The binder covered a surface of a bacterial peptidase C39-like domain-containing protein that was made mostly of loops, with a few strand residues and a small piece of helix. This surface offered tryptophans, methionines and leucines to pack against, exposed backbone for hydrogen bonds, and scattered charges. The binder was a 66-residue miniprotein with two helices.

Target sequence: MPDIVLNVPLVGQKTGLDGRPLMQPDPSGRMAQHGWMACWYASACMVSYFYRPGPRLGLPTVWQADAGLTLQAVNSLAMAEGLKTIAKPAAGLTCDTIADLLRRHGPIWAAGTYLDGHPMAGHAIVLTGVQTPFVLYNDPWEPKAKKRPAQWINSHLLNIPNALLVKDQTRS

Starting binder sequence: MITEKDLKWIEDFVERQAKNMVNQFEIAVLYVNGPSDEELVEAFIGITKFFADSIAESIKIYLEYR

All structures and binding effects described here were computed, and none was measured. Each round applied one or two substitutions to the reference, meaning the best design so far, which at first was the starting binder.

## Round 1: R66L

R66L left predicted binding essentially unchanged. Arg66, the binder's last residue, had lain near the target's Arg30, a pairing of like charges. Leucine removed that pairing but found no steady contact of its own, and a few packing contacts changed elsewhere. Any repulsion at this loose end probably cost little, and the reference stayed.

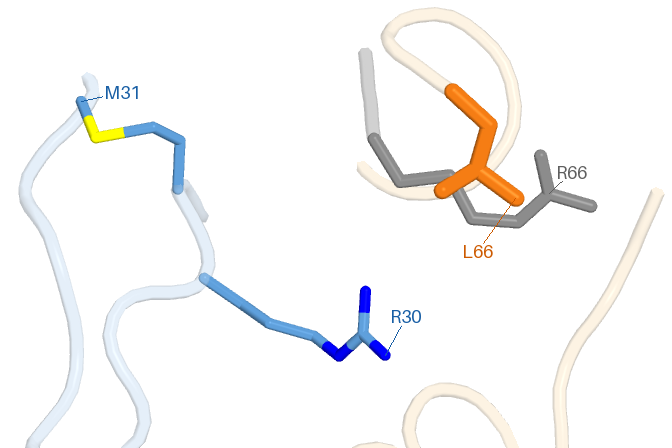
R66L beside the target's Arg30 and Met31, with the old side chain in gray, the new one in orange and target residues in blue. Throughout, dashed lines are the polar contacts of just the one model drawn; some don't hold up in repeat predictions, and the text doesn't count them.

## Round 2: Y65F

Y65F was predicted to be harmless, though no improvement, and was not adopted. In the binder's second helix, Tyr65 had packed against the target's Pro21 and Met23. Phenylalanine kept only the Met23 contact, suggesting that the hydroxyl and the Pro21 contact were dispensable.

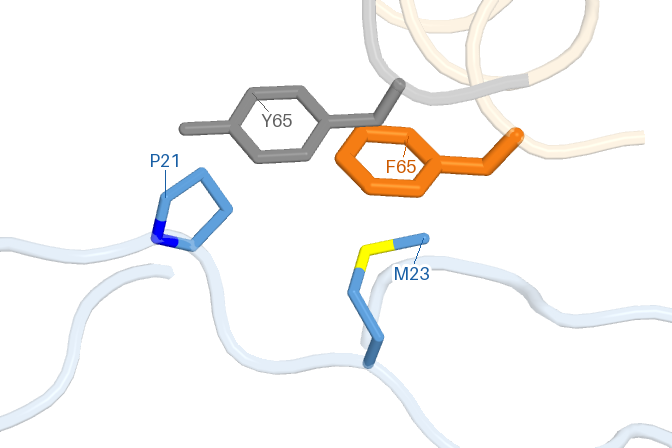
Y65F with the target's Pro21 and Met23.

## Round 3: S58F

With S58F, the binder was predicted to bind worse. Ser58, in the second helix, had both packed against and hydrogen-bonded to the target's Trp36. The variant could not be placed reliably on the target, so its contacts were unknown. A phenyl ring may have been too large for the space beside Trp36.

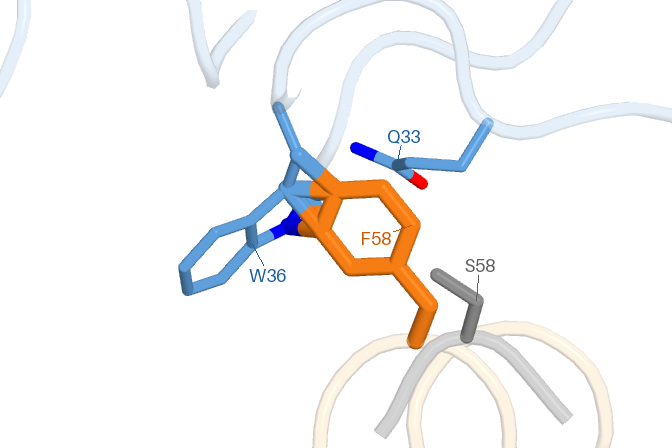
S58F with the target's Gln33 and Trp36.

## Round 4: D6A and I61P

Predicted affinity fell with D6A and I61P. The binder's Asp6, in the first helix, had formed a salt bridge with the target's Arg30, while Ile61 had rested on the target's Met23 and Gln33. No dependable binding arrangement emerged. Proline disrupts helical hydrogen bonding, making it a plausible cause, but the two effects were not separated.

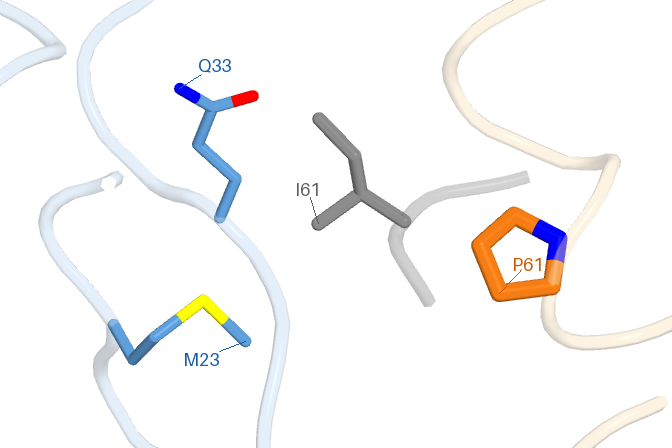
I61P with the target's Met23 and Gln33, the variant laid onto the earlier design's pose.

## Round 5: W9F and Q24K

Together, W9F and Q24K were computed to be unfavorable. In the first helix, Trp9 had hydrogen-bonded to the target's Asp26 and packed on its Ala32. The binder's Gln24 had lain against the target's Ala121 and bonded to the Gly122 backbone. The variant's position was uncertain. Phenylalanine lacks tryptophan's hydrogen-bond donor and lysine replaces a neutral amide with a charge, so either could have contributed.

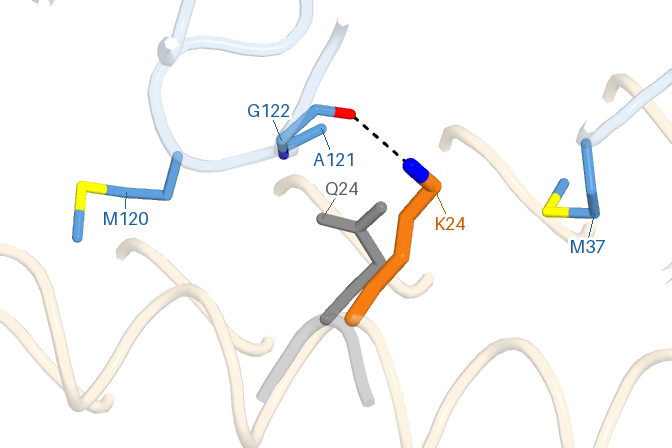
Q24K with the target's Met37, Met120, Ala121 and Gly122.

## Round 6: Q24D and L40I

Q24D with L40I reduced predicted binding. The shorter Asp24 only grazed the target's Met120, Ala121 and Gly122, losing glutamine's packing and hydrogen bond. In the second helix, Leu40 had merely brushed Met120, and isoleucine made no lasting contact. The larger visible loss was at position 24, although the pairing left the cause open.

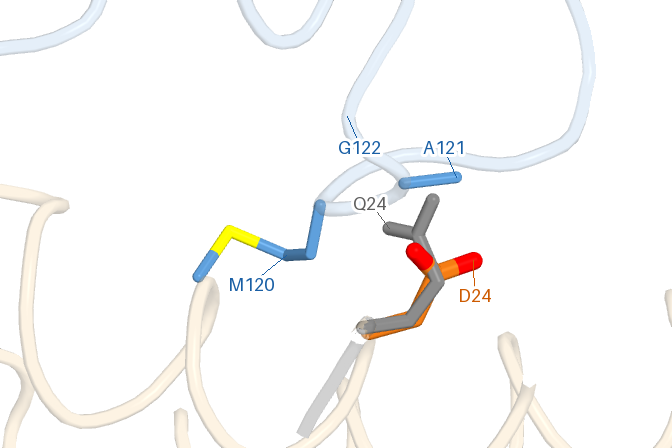
Q24D with the target's Met120, Ala121 and Gly122.

## Round 7: N20T and Y31L

The variant carrying N20T and Y31L was predicted to bind worse. Both sites lay in the first helix. Asn20 had packed on the target's Met37 and Ala67 and hydrogen-bonded to the backbone of its Asp66 and Gly68. The binder's Tyr31 had packed on the target's Leu71 and Ile160, with a backbone-to-backbone bond to Asn159. Without a trustworthy model of the complex, neither substitution could be singled out.

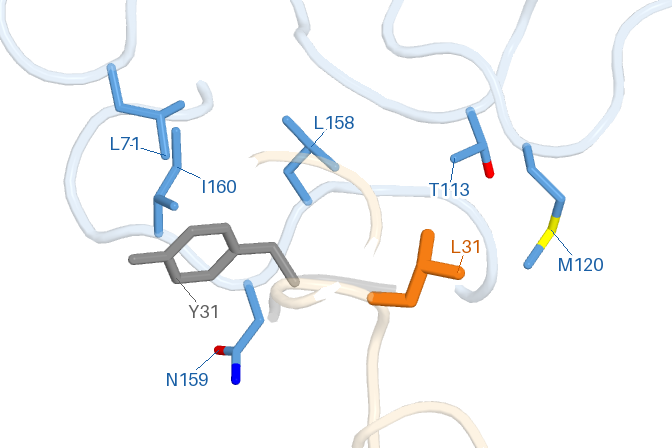
Y31L with the target's Leu71, Thr113, Leu158, Asn159 and Ile160.

## Round 8: K5E and A43K

K5E and A43K improved predicted binding, and this variant became the reference. Near the start of the first helix, Lys5 had scarcely reached the target's Arg30, whereas the oppositely charged Glu5 formed a salt bridge with it. In the second helix, Lys43 traded alanine's packing on the target's Met120 for a hydrogen bond to the Pro119 backbone.

The binder's Gln24 also gained packing on Met120 and a bond to the Ala121 backbone, while its Val32 and Pro35 left Met120. Both new side chains suited their partners chemically, so the credit belonged to the pair.

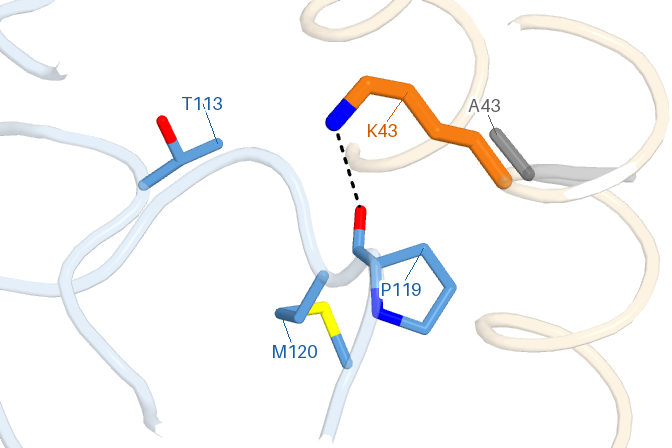
A43K with the target's Thr113, Pro119 and Met120.

## Round 9: E5L and N20K

E5L combined with N20K was predicted to be harmful. Leu5 could not keep the salt bridge to the target's Arg30. Lys20 formed a new one with the target's Asp66, kept the bond to that residue's backbone and packed on Met37 and Ala67, but lost asparagine's bond to Gly68. The new charge pair evidently did not make up for the combined losses.

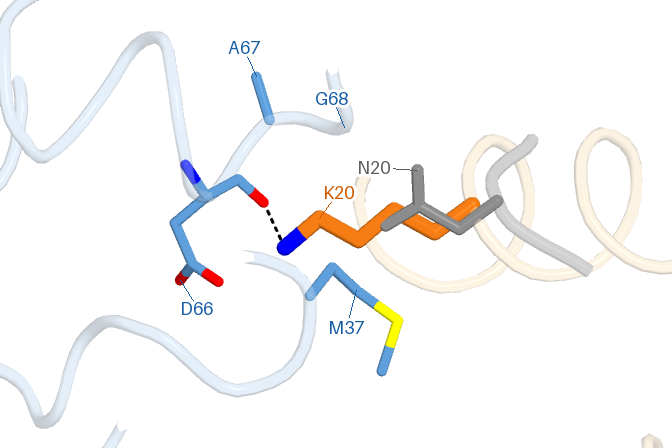
N20K with the target's Met37, Asp66, Ala67 and Gly68.

## Round 10: E5R and Q24K

Predicted affinity dropped with E5R and Q24K. Arg5 replaced the salt bridge with a positive charge close to the target's Arg30. Lys24 still bonded to the target's Gly122 backbone but lost the Ala121 bond and the Met120 packing. Both changes were plausibly costly, and keeping the Gly122 bond was not enough.

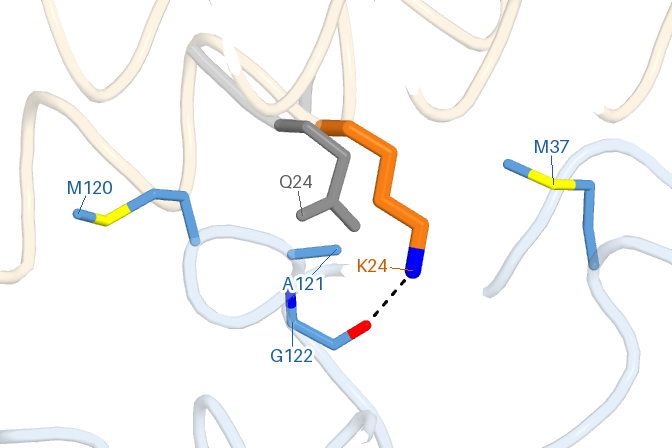
Q24K with the target's Met37, Met120, Ala121 and Gly122.

## Round 11: V32N

V32N was computed to be unfavorable. In the loop between the binder's helices, Val32 had only skimmed the target's Thr113, Ala121 and Leu158, and asparagine held no steady contact. The neighboring Tyr31 lost its backbone bond to the target's Asn159, and the binder's Phe51 lost contact with Met120. So light a direct contact hardly explained the result, which may have reflected a change in loop shape.

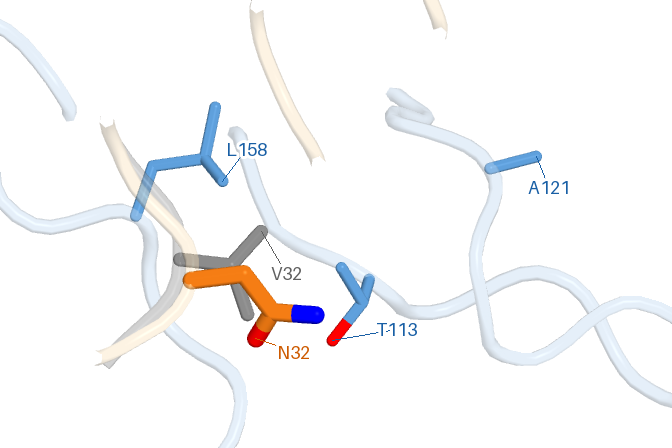
V32N with the target's Thr113, Ala121 and Leu158.

## Round 12: Q24F

Q24F lowered predicted affinity. The ring packed against the target's Met37 and Met120 but could not replace glutamine's hydrogen bonds to the Ala121 and Gly122 backbone. Because this substitution came alone, it suggested that hydrophobic packing was a poor exchange for a well-placed amide here.

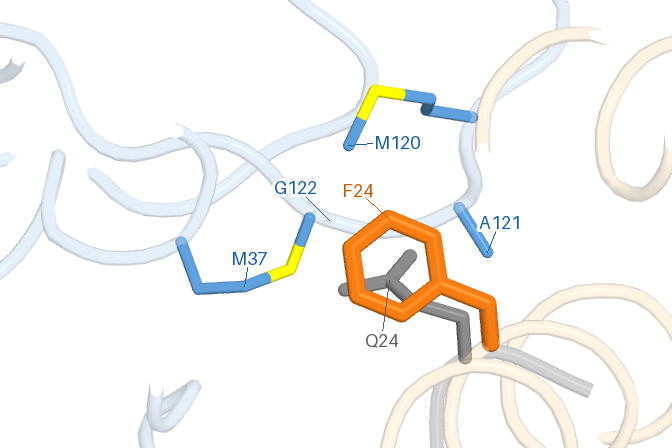
Q24F with the target's Met37, Met120, Ala121 and Gly122.

## Round 13: I47Y and R66E

Predicted binding was reduced by I47Y and R66E. In the second helix, Ile47 had just reached the target's Pro119, while the larger tyrosine packed on Ala121. Glu66 removed the like charge near the target's Arg30 without gaining a steady partner. The binder shifted on the target, and its Asn20 lost both backbone hydrogen bonds. Tyrosine's bulk may have forced the move, though it was not tested alone.

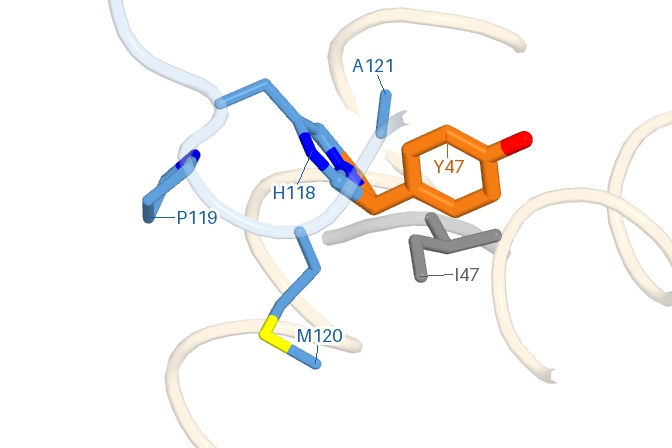
I47Y with the target's His118, Pro119, Met120 and Ala121.

## Round 14: D6S

D6S made no appreciable difference to predicted binding, so the reference kept Asp6. Serine gave up the salt bridge and made only glancing contact with the target's Arg30. The binder's Glu5 already paired with that arginine, which may have made a second acid redundant.

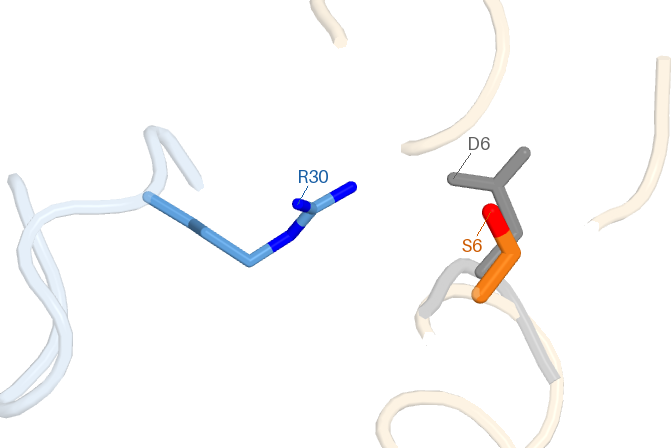
D6S with the target's Arg30.

## Round 15: Q24I

With Q24I, predicted affinity fell sharply. The reference's Gln24 had packed on the target's Met120 and bonded to the Ala121 and Gly122 backbone, whereas the variant had no credible placement. Isoleucine's side chain cannot form hydrogen bonds, and its branching near the backbone may have made it an especially awkward fit.

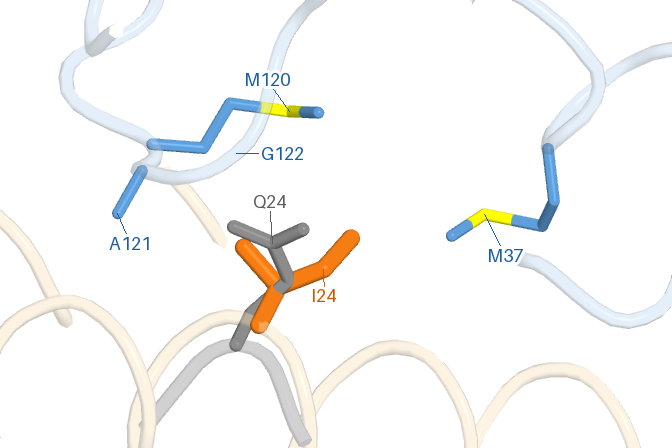
Q24I with the target's Met37, Met120, Ala121 and Gly122.

## Round 16: S54I

S54I was predicted to bind far better and became the new reference. In the second helix, Ser54 had packed only on the target's Trp36, while isoleucine reached both Trp36 and Trp141. A larger nonpolar side chain probably filled the space by these rings more completely.

Elsewhere, the binder's Arg16 gained a salt bridge to the target's Asp26 and packing on its Pro27. Gln24 moved its packing from Met120 to Ala121 and lost its bond to the Ala121 backbone, so that bond was apparently not essential.

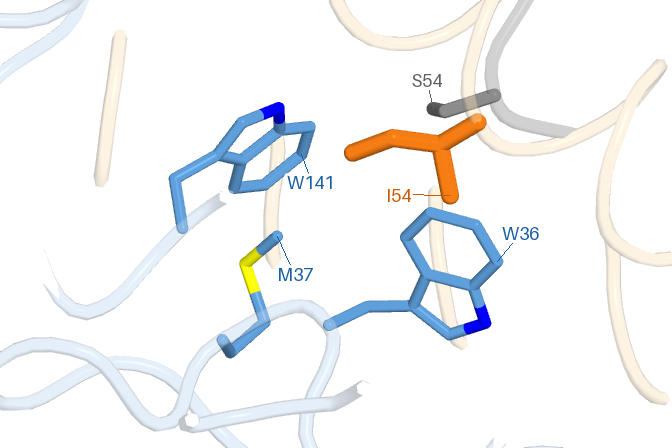
S54I with the target's Trp36, Met37 and Trp141.

## Round 17: I47S and F51W

I47S and F51W were computed to be strongly unfavorable. The binder's Ile47 had by now been packing on the target's Met120, but serine only grazed His118. One helical turn along, Trp51 kept phenylalanine's contact with the target's Met37 and added packing and a hydrogen bond to His118.

However, the binder's Asn23 lost its bond to the target's Leu69 backbone, Ile27 left the target's Leu71, and Phe50 left Met37. A cavity at position 47, crowding at position 51, or both could have unsettled the interface.

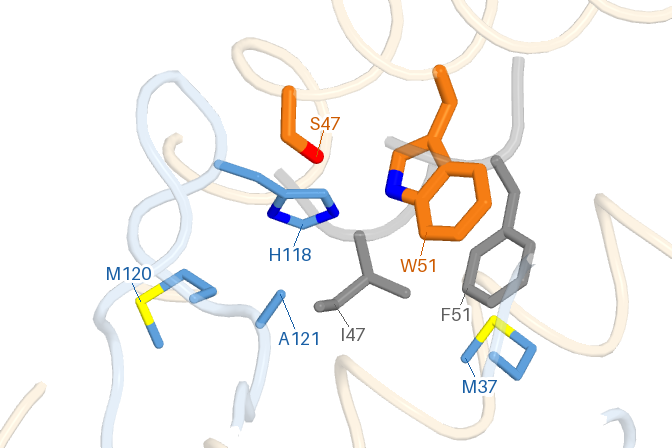
F51W and I47S with the target's Met37, His118, Met120 and Ala121.

## Round 18: Y31T and Y65W

Predicted affinity rose with Y31T and Y65W, and both entered the reference. The binder's Thr31 packed on the target's Leu158 in place of tyrosine's contacts with Leu71 and Ile160. Trp65, like the tyrosine before it, lay against the target's Met23. A broader ring may have covered that methionine better, but the contacts neither clearly explained the gain nor showed which substitution supplied it.

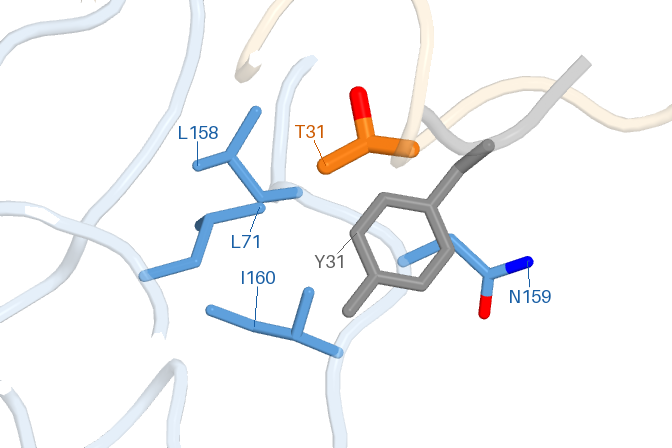
Y31T with the target's Leu71, Leu158, Asn159 and Ile160.

## The resulting design

The best design carried K5E, Y31T, A43K, S54I and Y65W. It was predicted to bind far better than the starting binder, with a confidently modelled interface.

Final binder sequence: MITEEDLKWIEDFVERQAKNMVNQFEIAVLTVNGPSDEELVEKFIGITKFFADIIAESIKIYLEWR

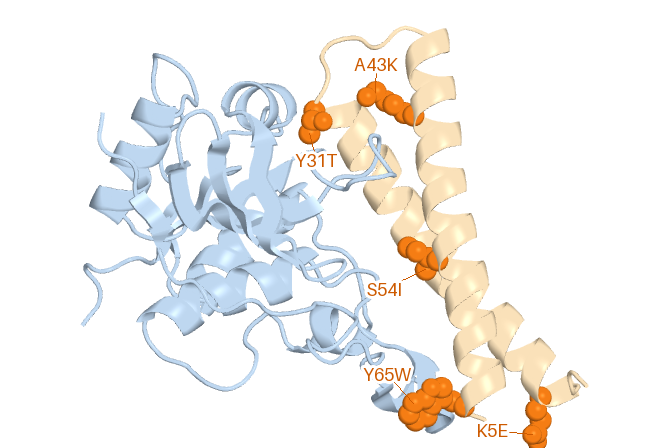
The whole final complex, with the target in pale blue, the binder in pale orange and side chains that differ from the start as orange spheres.

## What the target wanted

The predictions favored a hydrophobic center on the binder's second helix. Ile54 against the target's Trp36 and Trp141 gave the only gain traceable to one substitution. Around it, Phe50 touched the target's Met37, Leu115, His118, Ala121 and Trp141, Phe51 met Met37, and Ile47 met Met120. Farther along, Ile61 and an aromatic residue at position 65 covered the target's Met23.

On the first helix, the predictions favored neutral amides facing exposed target backbone: Asn20 toward Asp66 and Gly68, Asn23 toward Leu69, and Gln24 toward Gly122. They also favored complementary charges, with an acid near the target's Arg30 and the binder's Arg16 near the target's Asp26, to which Trp9 also bonded. The binder's Ile27, Leu30 and Thr31 covered the target's Leu71 and Leu158.

The predictions argued against replacing Gln24, placing a bulky ring at position 58, or putting asparagine at position 32. With less certainty, since the changes came in pairs, they also discouraged proline within the second helix, losing Glu5, and altering Trp9, Asn20, Ile47 or Phe51. A new salt bridge or hydrogen bond did not ensure better predicted binding when established contacts were lost along with it.